Biochemist: What surface of the target does this antibody Fv cover? The target is thioredoxin from a Xanthomonadales bacterium.

Target sequence: MSTTTVNTTADFTDFTRSGELVLIDFHASWCGPCKTLAPTVEQLAADFEGRVPVAKLDIEQVPEVAARYAIRSVPTLMLFREGKAVGSVIGVRSRPELKGWISGALAQAG

Starting Fv: VH: EVQLQESGAELVRPGTSVKMSCKAAGYTYKFYFIGWVKQRPGHGLEWIGDIHPSYGVTNYNEKFKGKATLTADTSSSTAYMQLSSLTSEDSALYYCARHYLGSYEGLGYWGQGTLVTVSA VL: DIVMTQSPASLSASVGETVTITCRASENIGFNLTWYQQKQGKSPQLLVYNAKDLAEGVPSRFSGSGSGTQFSLKINSLQPEDFGSYYCQHDSHSTSTFGTGTKLEIK

Predicted complex (target, then binder):
């Protein structure tokens, strides 16, 4: 599996420091569109293996983090650089759109 | 089914404060932000801010900082907005709203609005 | 803050016509653009999210398009019930901004 699961606030803290740029998929078990997006998130994890770690976080399992980052709807993909949120995309998007978004963020880092 | 019930209309004097409520039903209240929107006749919609009811995390439109204070009580599934130092510009219809479940990024559920009239 | 500007501010059209309303963002917002309809005396209702996706129950004569800074809402074959005001909105994780609004009047 190319994605990690964040199950606690401590897991979140550790994960956001596991790379210069990381991606988190905020989702919920009742969210049909989240299930539609899930294969794309796995593909992105593979696309960016070794460059951008990718994780999943259930907003009902880790509600403190969802509140901290103002997750108002799911799915939400959020990029973190050095522990700080630097961008987000809400809703289902295509792999090419998301790949371009992440690649753009990597280019800005350096 | 998601329902948001707002408190009744308020007639208040300039310089005072008012507190209105938004009672939620039909979902697990503690996991979702409740937003607030102002509408004056002829002025469209203005986002005031939102609150996460379990953690009290708030986000405010800069224009409304110092004017609006958002709180929540998870035991009663009720969000509150207090407006302070009222002027005639605060006379408006105030909605509470919540994002739609699933993939929607918009405010899919709206209360009926609380009318505030500030009159000398 | 991001400024959302709609045009036109008001629009008159006849039943059966096709109209287009535009929304311009002051900076690139990707696809994070939502459209609402508000009929007189009613709460706003969600029409389009993700710039192009119809909310549940919205007739297919509505369509959204655009990305980045330029967005459109198109209404094909206007019906009498389409009369009202239309708002775009961008939602970020720290703030949200509504557009200036467009009033659609049936001739």

Structural biologist: It spans the loop at Trp30, the helix around Ala67, the loop from Ala70 to Pro75, and the stretch around Ile90 and Arg93. Binder residues carry HC for heavy chain or LC for light chain; unlabelled residues are the target's. Numbering is sequential along each chain. All structures and binding effects here are computed from models, not measured.

Biochemist: How does the first candidate, HC F33L with LC S92Y, affect affinity?

Structural biologist: Predicted affinity decreases. HC Phe33 in CDR-H1 rests against Ala67, Ala70, Ile71 and Arg72, while LC Ser92 in CDR-L3 makes a backbone hydrogen bond to Arg72. Leucine may cover that patch less fully, or tyrosine may crowd it, but the candidate cannot be placed reliably, so its contacts are unknown.

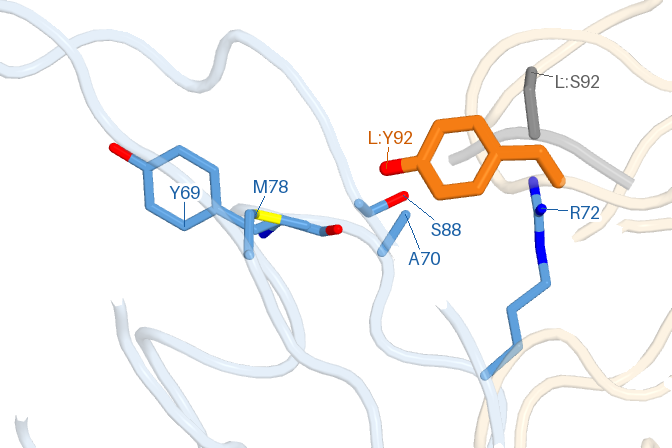
LC S92Y overlaid on the earlier pose near Ala70, Arg72 and Met78, with the old side chain gray, the new one orange and target residues blue. Each close-up shows one of several predicted models, with close polar atoms joined by dashes; only those that persist from model to model count as bonds in the text.

Biochemist: Is the effect of HC Y55R with LC N32E, N50D and D91E positive, negative or null?

Structural biologist: Negative, by prediction. HC Tyr55 in CDR-H2 lies along Pro63, Glu64 and Ala67. LC Asn32 and LC Asn50 hydrogen-bond to Arg93, and LC Asp91 pairs with Arg72. The new charges look complementary, yet no dependable arrangement emerges. Losing the ring against the helix is one possible cost.

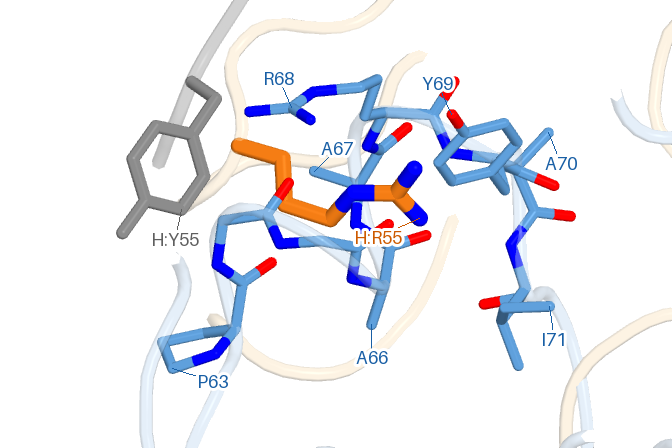
HC Y55R overlaid on the earlier pose beside Pro63, Glu64 and Ala67.

Biochemist: Is HC F33P with LC S94D likely to hurt the interaction?

Structural biologist: Yes, it is predicted to hurt. Proline removes the HC Phe33 ring and constrains the backbone, while aspartate adds charge where LC Ser94 only grazes Arg72. The new geometry is uncertain, so neither change can be singled out.

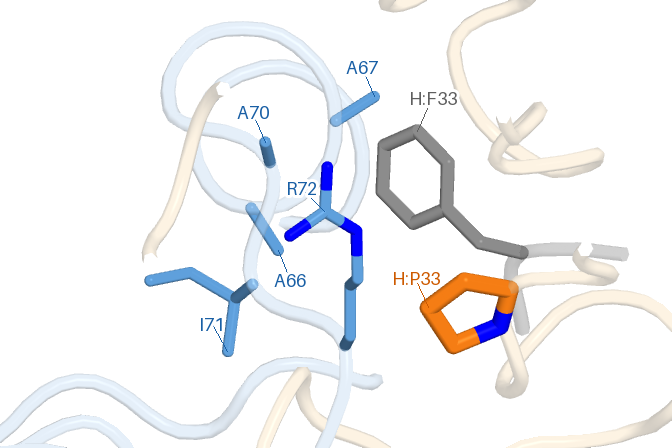
HC F33P overlaid on the earlier pose near Ala67, Ala70, Ile71 and Arg72.

Biochemist: Assume HC F33R and Y104F are introduced. Is binding predicted to drop?

Structural biologist: Yes, it is predicted to drop, so the start remains the running best. HC Tyr104 in CDR-H3 only brushes Ser73 and Val74, whereas replacing HC Phe33 puts positive charge beside Arg72 on a largely nonpolar patch. I suspect the latter, though there is no trustworthy structure to check.

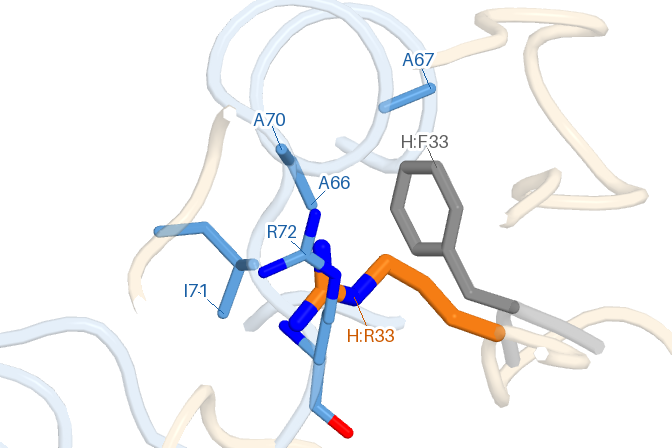
HC F33R overlaid on the earlier pose near Ala67, Ile71 and Arg72.

Biochemist: What do HC F31Y and S103G do to affinity?

Structural biologist: Predicted affinity increases, and both enter the running best. HC Tyr31 in CDR-H1 keeps the contact with Glu60 but leaves Pro63. HC Gly103 gives up Pro33 while retaining the main-chain hydrogen bond to Val74. LC Phe31 also loses Glu97, and LC Asp91 its salt bridge to Arg72. These losses don't explain a gain; perhaps glycine lets CDR-H3 settle with less strain.

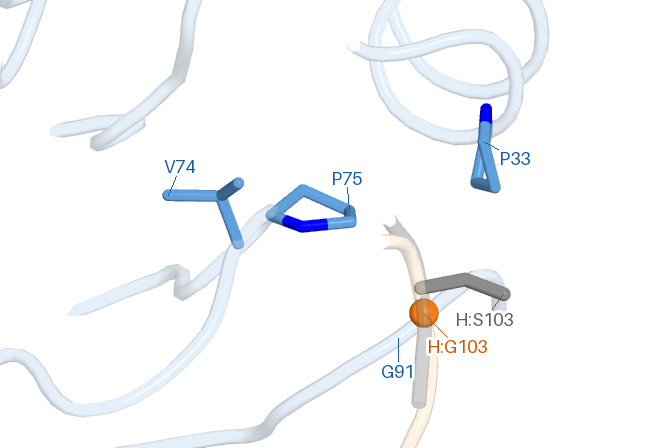
HC S103G beside Pro33, Val74, Pro75 and Gly91.

Biochemist: Are HC H52Y and G103L with LC N32H and N50D positive, negative or null?

Structural biologist: Strongly negative in the prediction. In the running best, HC His52 meets Ala67, HC Gly103 bonds to Val74, LC Asn32 bonds to the Ser88 backbone, and LC Asn50 skims Ile90 and Arg93. The candidate's placement is unresolved, but leucine could be too bulky where the two backbones meet.

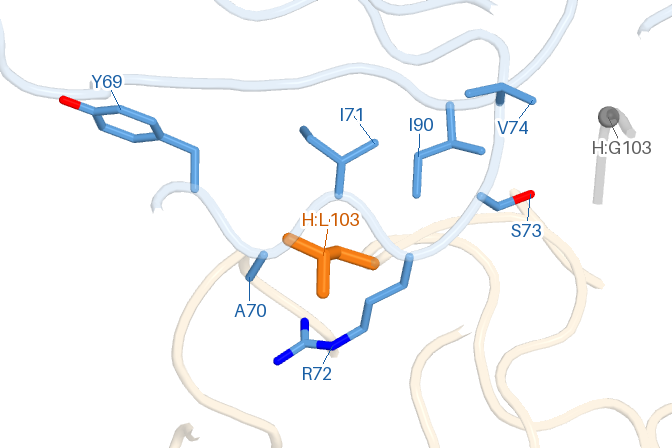
HC G103L overlaid on the earlier pose near Arg72, Ser73 and Val74.

Biochemist: Would HC Y55Q with HC G103P hurt?

Structural biologist: Yes, it is expected to hurt badly. Glutamine removes the ring covering Pro63, Glu64 and Ala67. Proline lacks an amide hydrogen and restricts the backbone, which could disrupt the pairing with Val74. Both are inferences from the old contacts, since the new ones are uncertain.

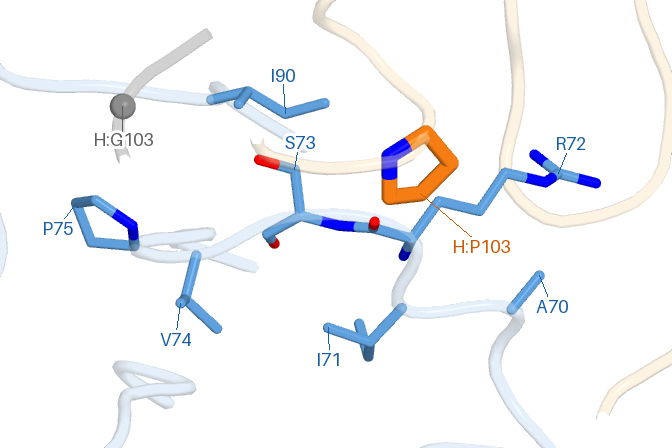
HC G103P overlaid on the earlier pose near Ser73, Val74 and Pro75.

Biochemist: Suppose the changes are HC N59S and H99S with LC D91T and S92T. Does predicted binding drop?

Structural biologist: Yes, it is predicted to drop sharply. These positions surround Arg72: HC His99 presses against it, LC Ser92 makes a backbone hydrogen bond to it, and HC Asn59 and LC Asp91 touch it lightly. No reliable complex emerges. Removing a ring and a nearby negative charge plausibly dismantles the arginine's pocket.

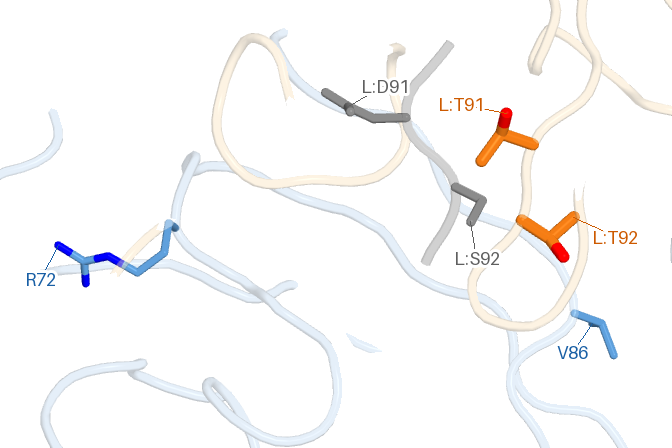
LC S92T and D91T with Arg72 and Val86.

Biochemist: How does affinity respond to HC G103I with LC N50M?

Structural biologist: Computed affinity decreases greatly, and the new contacts cannot be assigned. LC Asn50 in CDR-L2 has only marginal contact with Ile90 and Arg93, while branched isoleucine lands at the backbone bond to Val74. Leucine, proline and isoleucine at HC 103 all accompany large losses, suggesting little tolerance for bulk, although none comes alone.

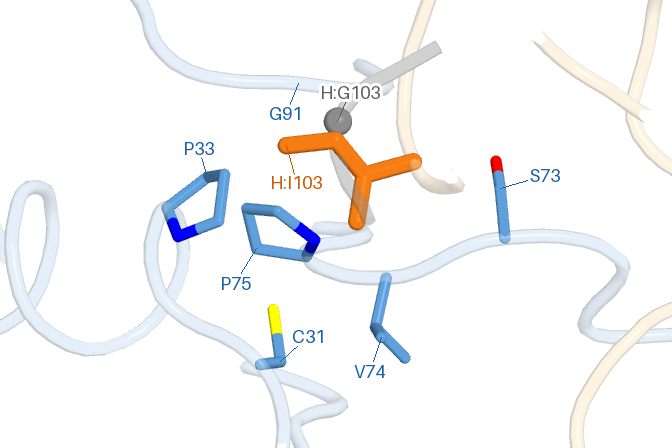
HC G103I near Pro33, Val74 and Pro75.

Biochemist: Is HC Y100V with HC G102L positive, negative or null?

Structural biologist: The predicted effect is strongly negative. HC Tyr100 makes a backbone hydrogen bond to Ser73, and HC Gly102 just reaches Pro33 and Val74. Branched side chains might distort this close-fitting stretch of CDR-H3, but the candidate's geometry is too uncertain to tell.

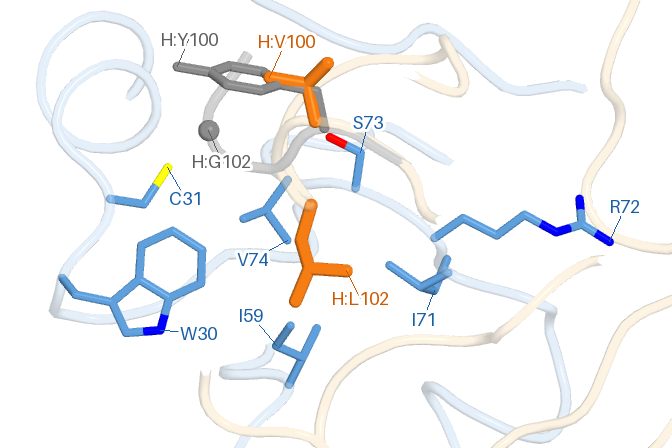
HC G102L and Y100V overlaid on the earlier pose near Trp30, Ser73 and Val74.

Biochemist: Is HC Y32L with LC N50S likely to weaken the interaction?

Structural biologist: No, predicted binding stays about the same, and neither is kept. HC Tyr32 lies against Trp30 and hydrogen-bonds to it and Glu60; leucine only grazes Ile59 and Ile71 through Ser73. Neighbours may compensate, as HC Tyr27 now bonds to Glu60 and HC Thr28 meets Trp30. LC Ser50 remains peripheral, and LC Ser94 loses a backbone bond to Arg72.

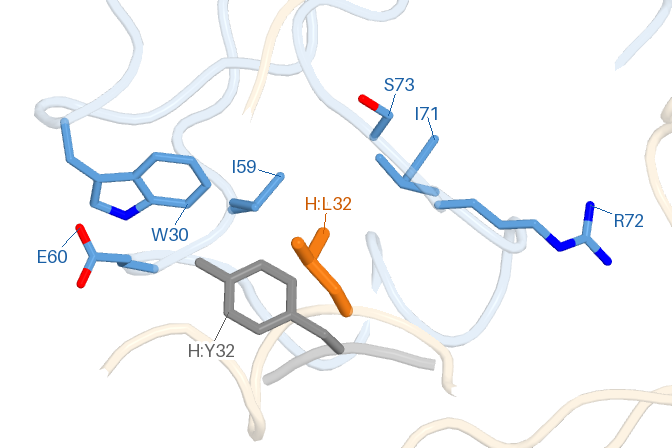
HC Y32L among Trp30, Ile59, Glu60 and Arg72.

Biochemist: With HC E105M and LC F31Y introduced, is binding predicted to fall?

Structural biologist: Yes, the predicted fall is steep. HC Glu105 sits against Ile90, and LC Phe31 in CDR-L1 against Arg93. Methionine removes a charge and tyrosine adds a hydroxyl, but without a dependable placement, the contacts don't explain so large a loss.

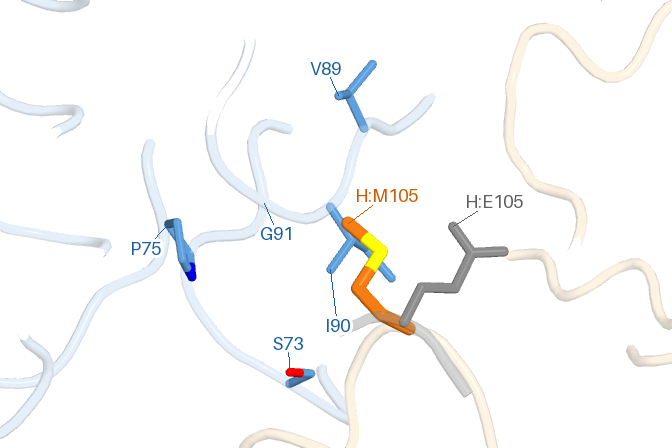
HC E105M overlaid on the earlier pose near Ser73, Pro75 and Ile90.

Biochemist: What is the effect on affinity of HC G102S and Y104E with LC F31W and K52D?

Structural biologist: Predicted affinity increases greatly, making this the running best. LC Trp31 keeps Arg93 and extends to Val89, Glu97 and Trp101. LC Asp52 forms a salt bridge with Arg93, where lysine has no steady partner. The broader ring and reversed charge plausibly both help, though no change is isolated.

HC Ser102 adds light contact with Trp30 and Cys31, while HC Glu104 loses the backbone bond to Ser73. The main-chain bond to Val74 shifts from HC Gly103 to HC Leu101, HC Glu105 gains Ser73, and LC Asn32 bonds to the Ile90 backbone.

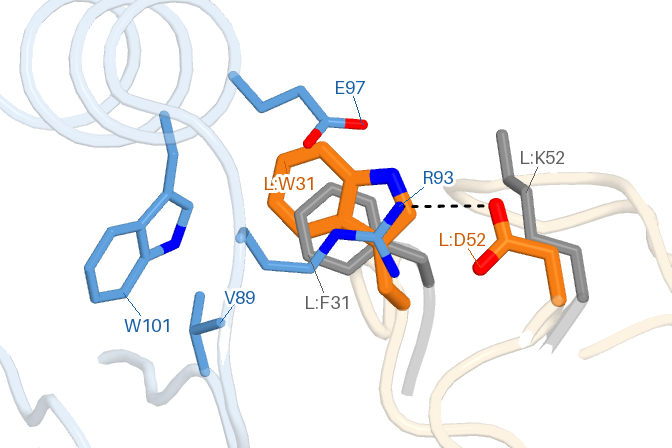
LC F31W and K52D with Val89, Arg93, Glu97 and Trp101.

Biochemist: Is HC Y31N with LC S94T positive, negative or null?

Structural biologist: Essentially null, as modelled, so neither carries forward. HC Asn31 lets go of Glu60 and HC Glu105 loses Ser73, suggesting those contacts matter little. LC Thr94 preserves the backbone hydrogen bond to Arg72.

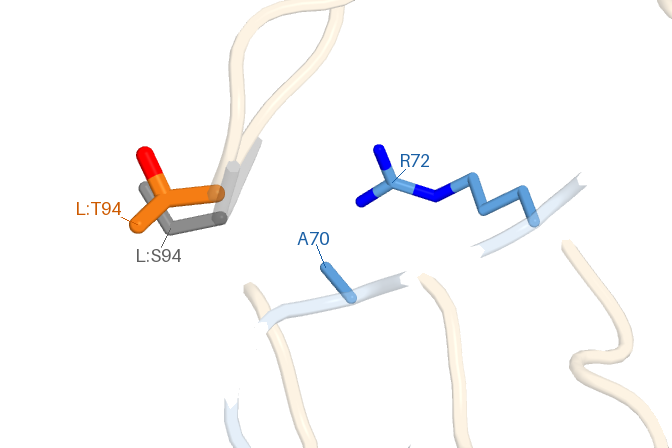
LC S94T beside Ala70 and Arg72.

Biochemist: Are LC G30L and S94A likely to hurt?

Structural biologist: No, they are predicted to help, and both join the running best. LC Gly30 has no lasting contact, whereas leucine reaches Trp101, plausibly burying more nonpolar surface. LC Ala94 keeps the backbone bond to Arg72, so that bond needs no serine hydroxyl.

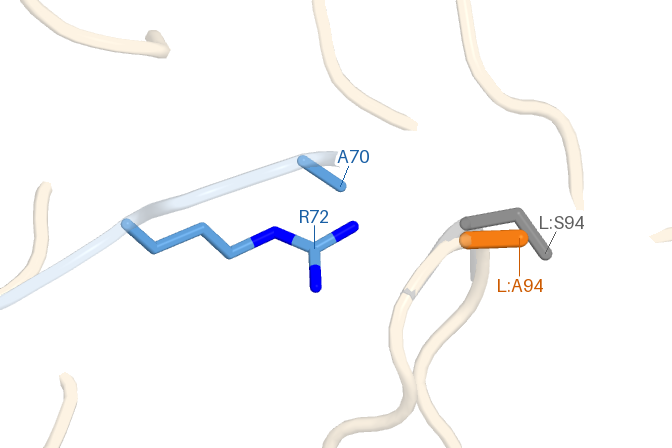
LC S94A beside Ala70 and Arg72.

Biochemist: Assume LC W31Y and A94E go in. Is binding predicted to drop?

Structural biologist: Yes, a drop is predicted. LC Tyr31 holds Arg93 and Glu97 but loses Val89, consistent with its smaller ring. LC Glu94 retains the backbone bond to Arg72, though its charge could carry a separate cost.

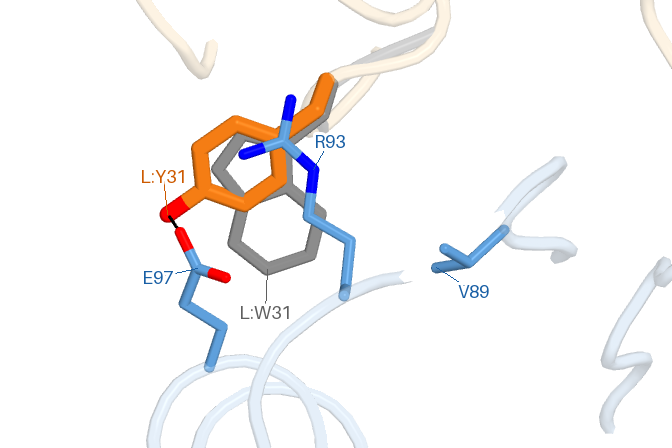
LC W31Y with Val89, Arg93 and Glu97.

Biochemist: How do HC V57L and S102R affect affinity?

Structural biologist: Predicted affinity decreases. HC Leu57 contacts Ala67 as valine does, and HC Tyr55 gains a hydrogen bond to the Glu64 backbone. However, HC Ser102 by now nestles against Cys31 and Val74, while arginine only skims Trp30, Pro33 and Val74. It may be too large to fit as closely.

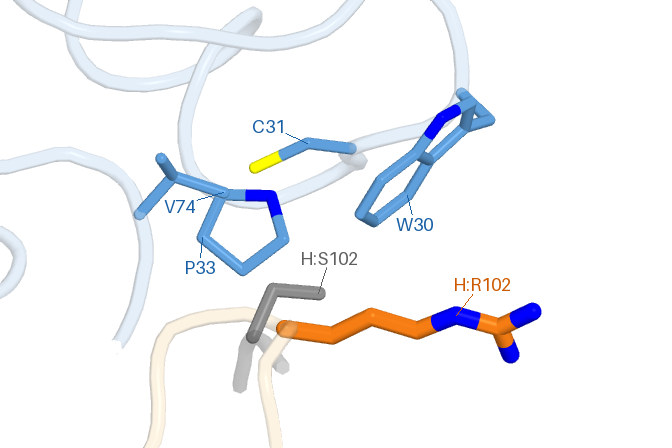
HC S102R near Trp30, Cys31, Pro33 and Val74.

Biochemist: Which candidate is best overall?

Structural biologist: The one combining HC F31Y, G102S, S103G and Y104E with LC G30L, F31W, K52D and S94A. Its predicted binding is far better than the start's, and its interface is modelled with confidence.

Final sequence: VH: EVQLQESGAELVRPGTSVKMSCKAAGYTYKYYFIGWVKQRPGHGLEWIGDIHPSYGVTNYNEKFKGKATLTADTSSSTAYMQLSSLTSEDSALYYCARHYLSGEEGLGYWGQGTLVTVSA VL: DIVMTQSPASLSASVGETVTITCRASENILWNLTWYQQKQGKSPQLLVYNADDLAEGVPSRFSGSGSGTQFSLKINSLQPEDFGSYYCQHDSHATSTFGTGTKLEIK

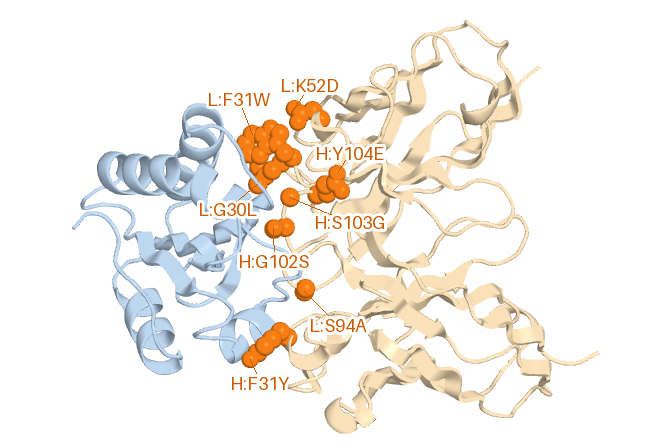
The whole final complex, with the target pale blue, the binder pale orange and side chains that differ from the start as orange spheres.

Biochemist: What does this target want from a binder?

Structural biologist: The predictions favor aromatic cover around Ala67 from HC Phe33, HC His52 and HC Tyr55. They favor enclosing Arg72 with the HC His99 ring, a salt bridge from HC Asp50, and backbone bonds from LC 92 and LC 94. Small residues at HC 102 and HC 103 suit the close approach to Val74, where HC Leu101 pairs backbones while also contacting Trp30. HC Glu105 and LC Asn32 hold Ile90. Around Val89, Arg93 and Trp101, the preference is for nonpolar leucine at LC 30, broad tryptophan at LC 31 and acidic aspartate at LC 52.

Because the changes come in groups, individual preferences remain inferences. Still, the predictions argue against stripping the rings from HC 33 or HC 55, disturbing the Arg72 pocket, using tyrosine at LC 31 or an acid at LC 94, and putting bulky or rigid residues at HC 102 and HC 103.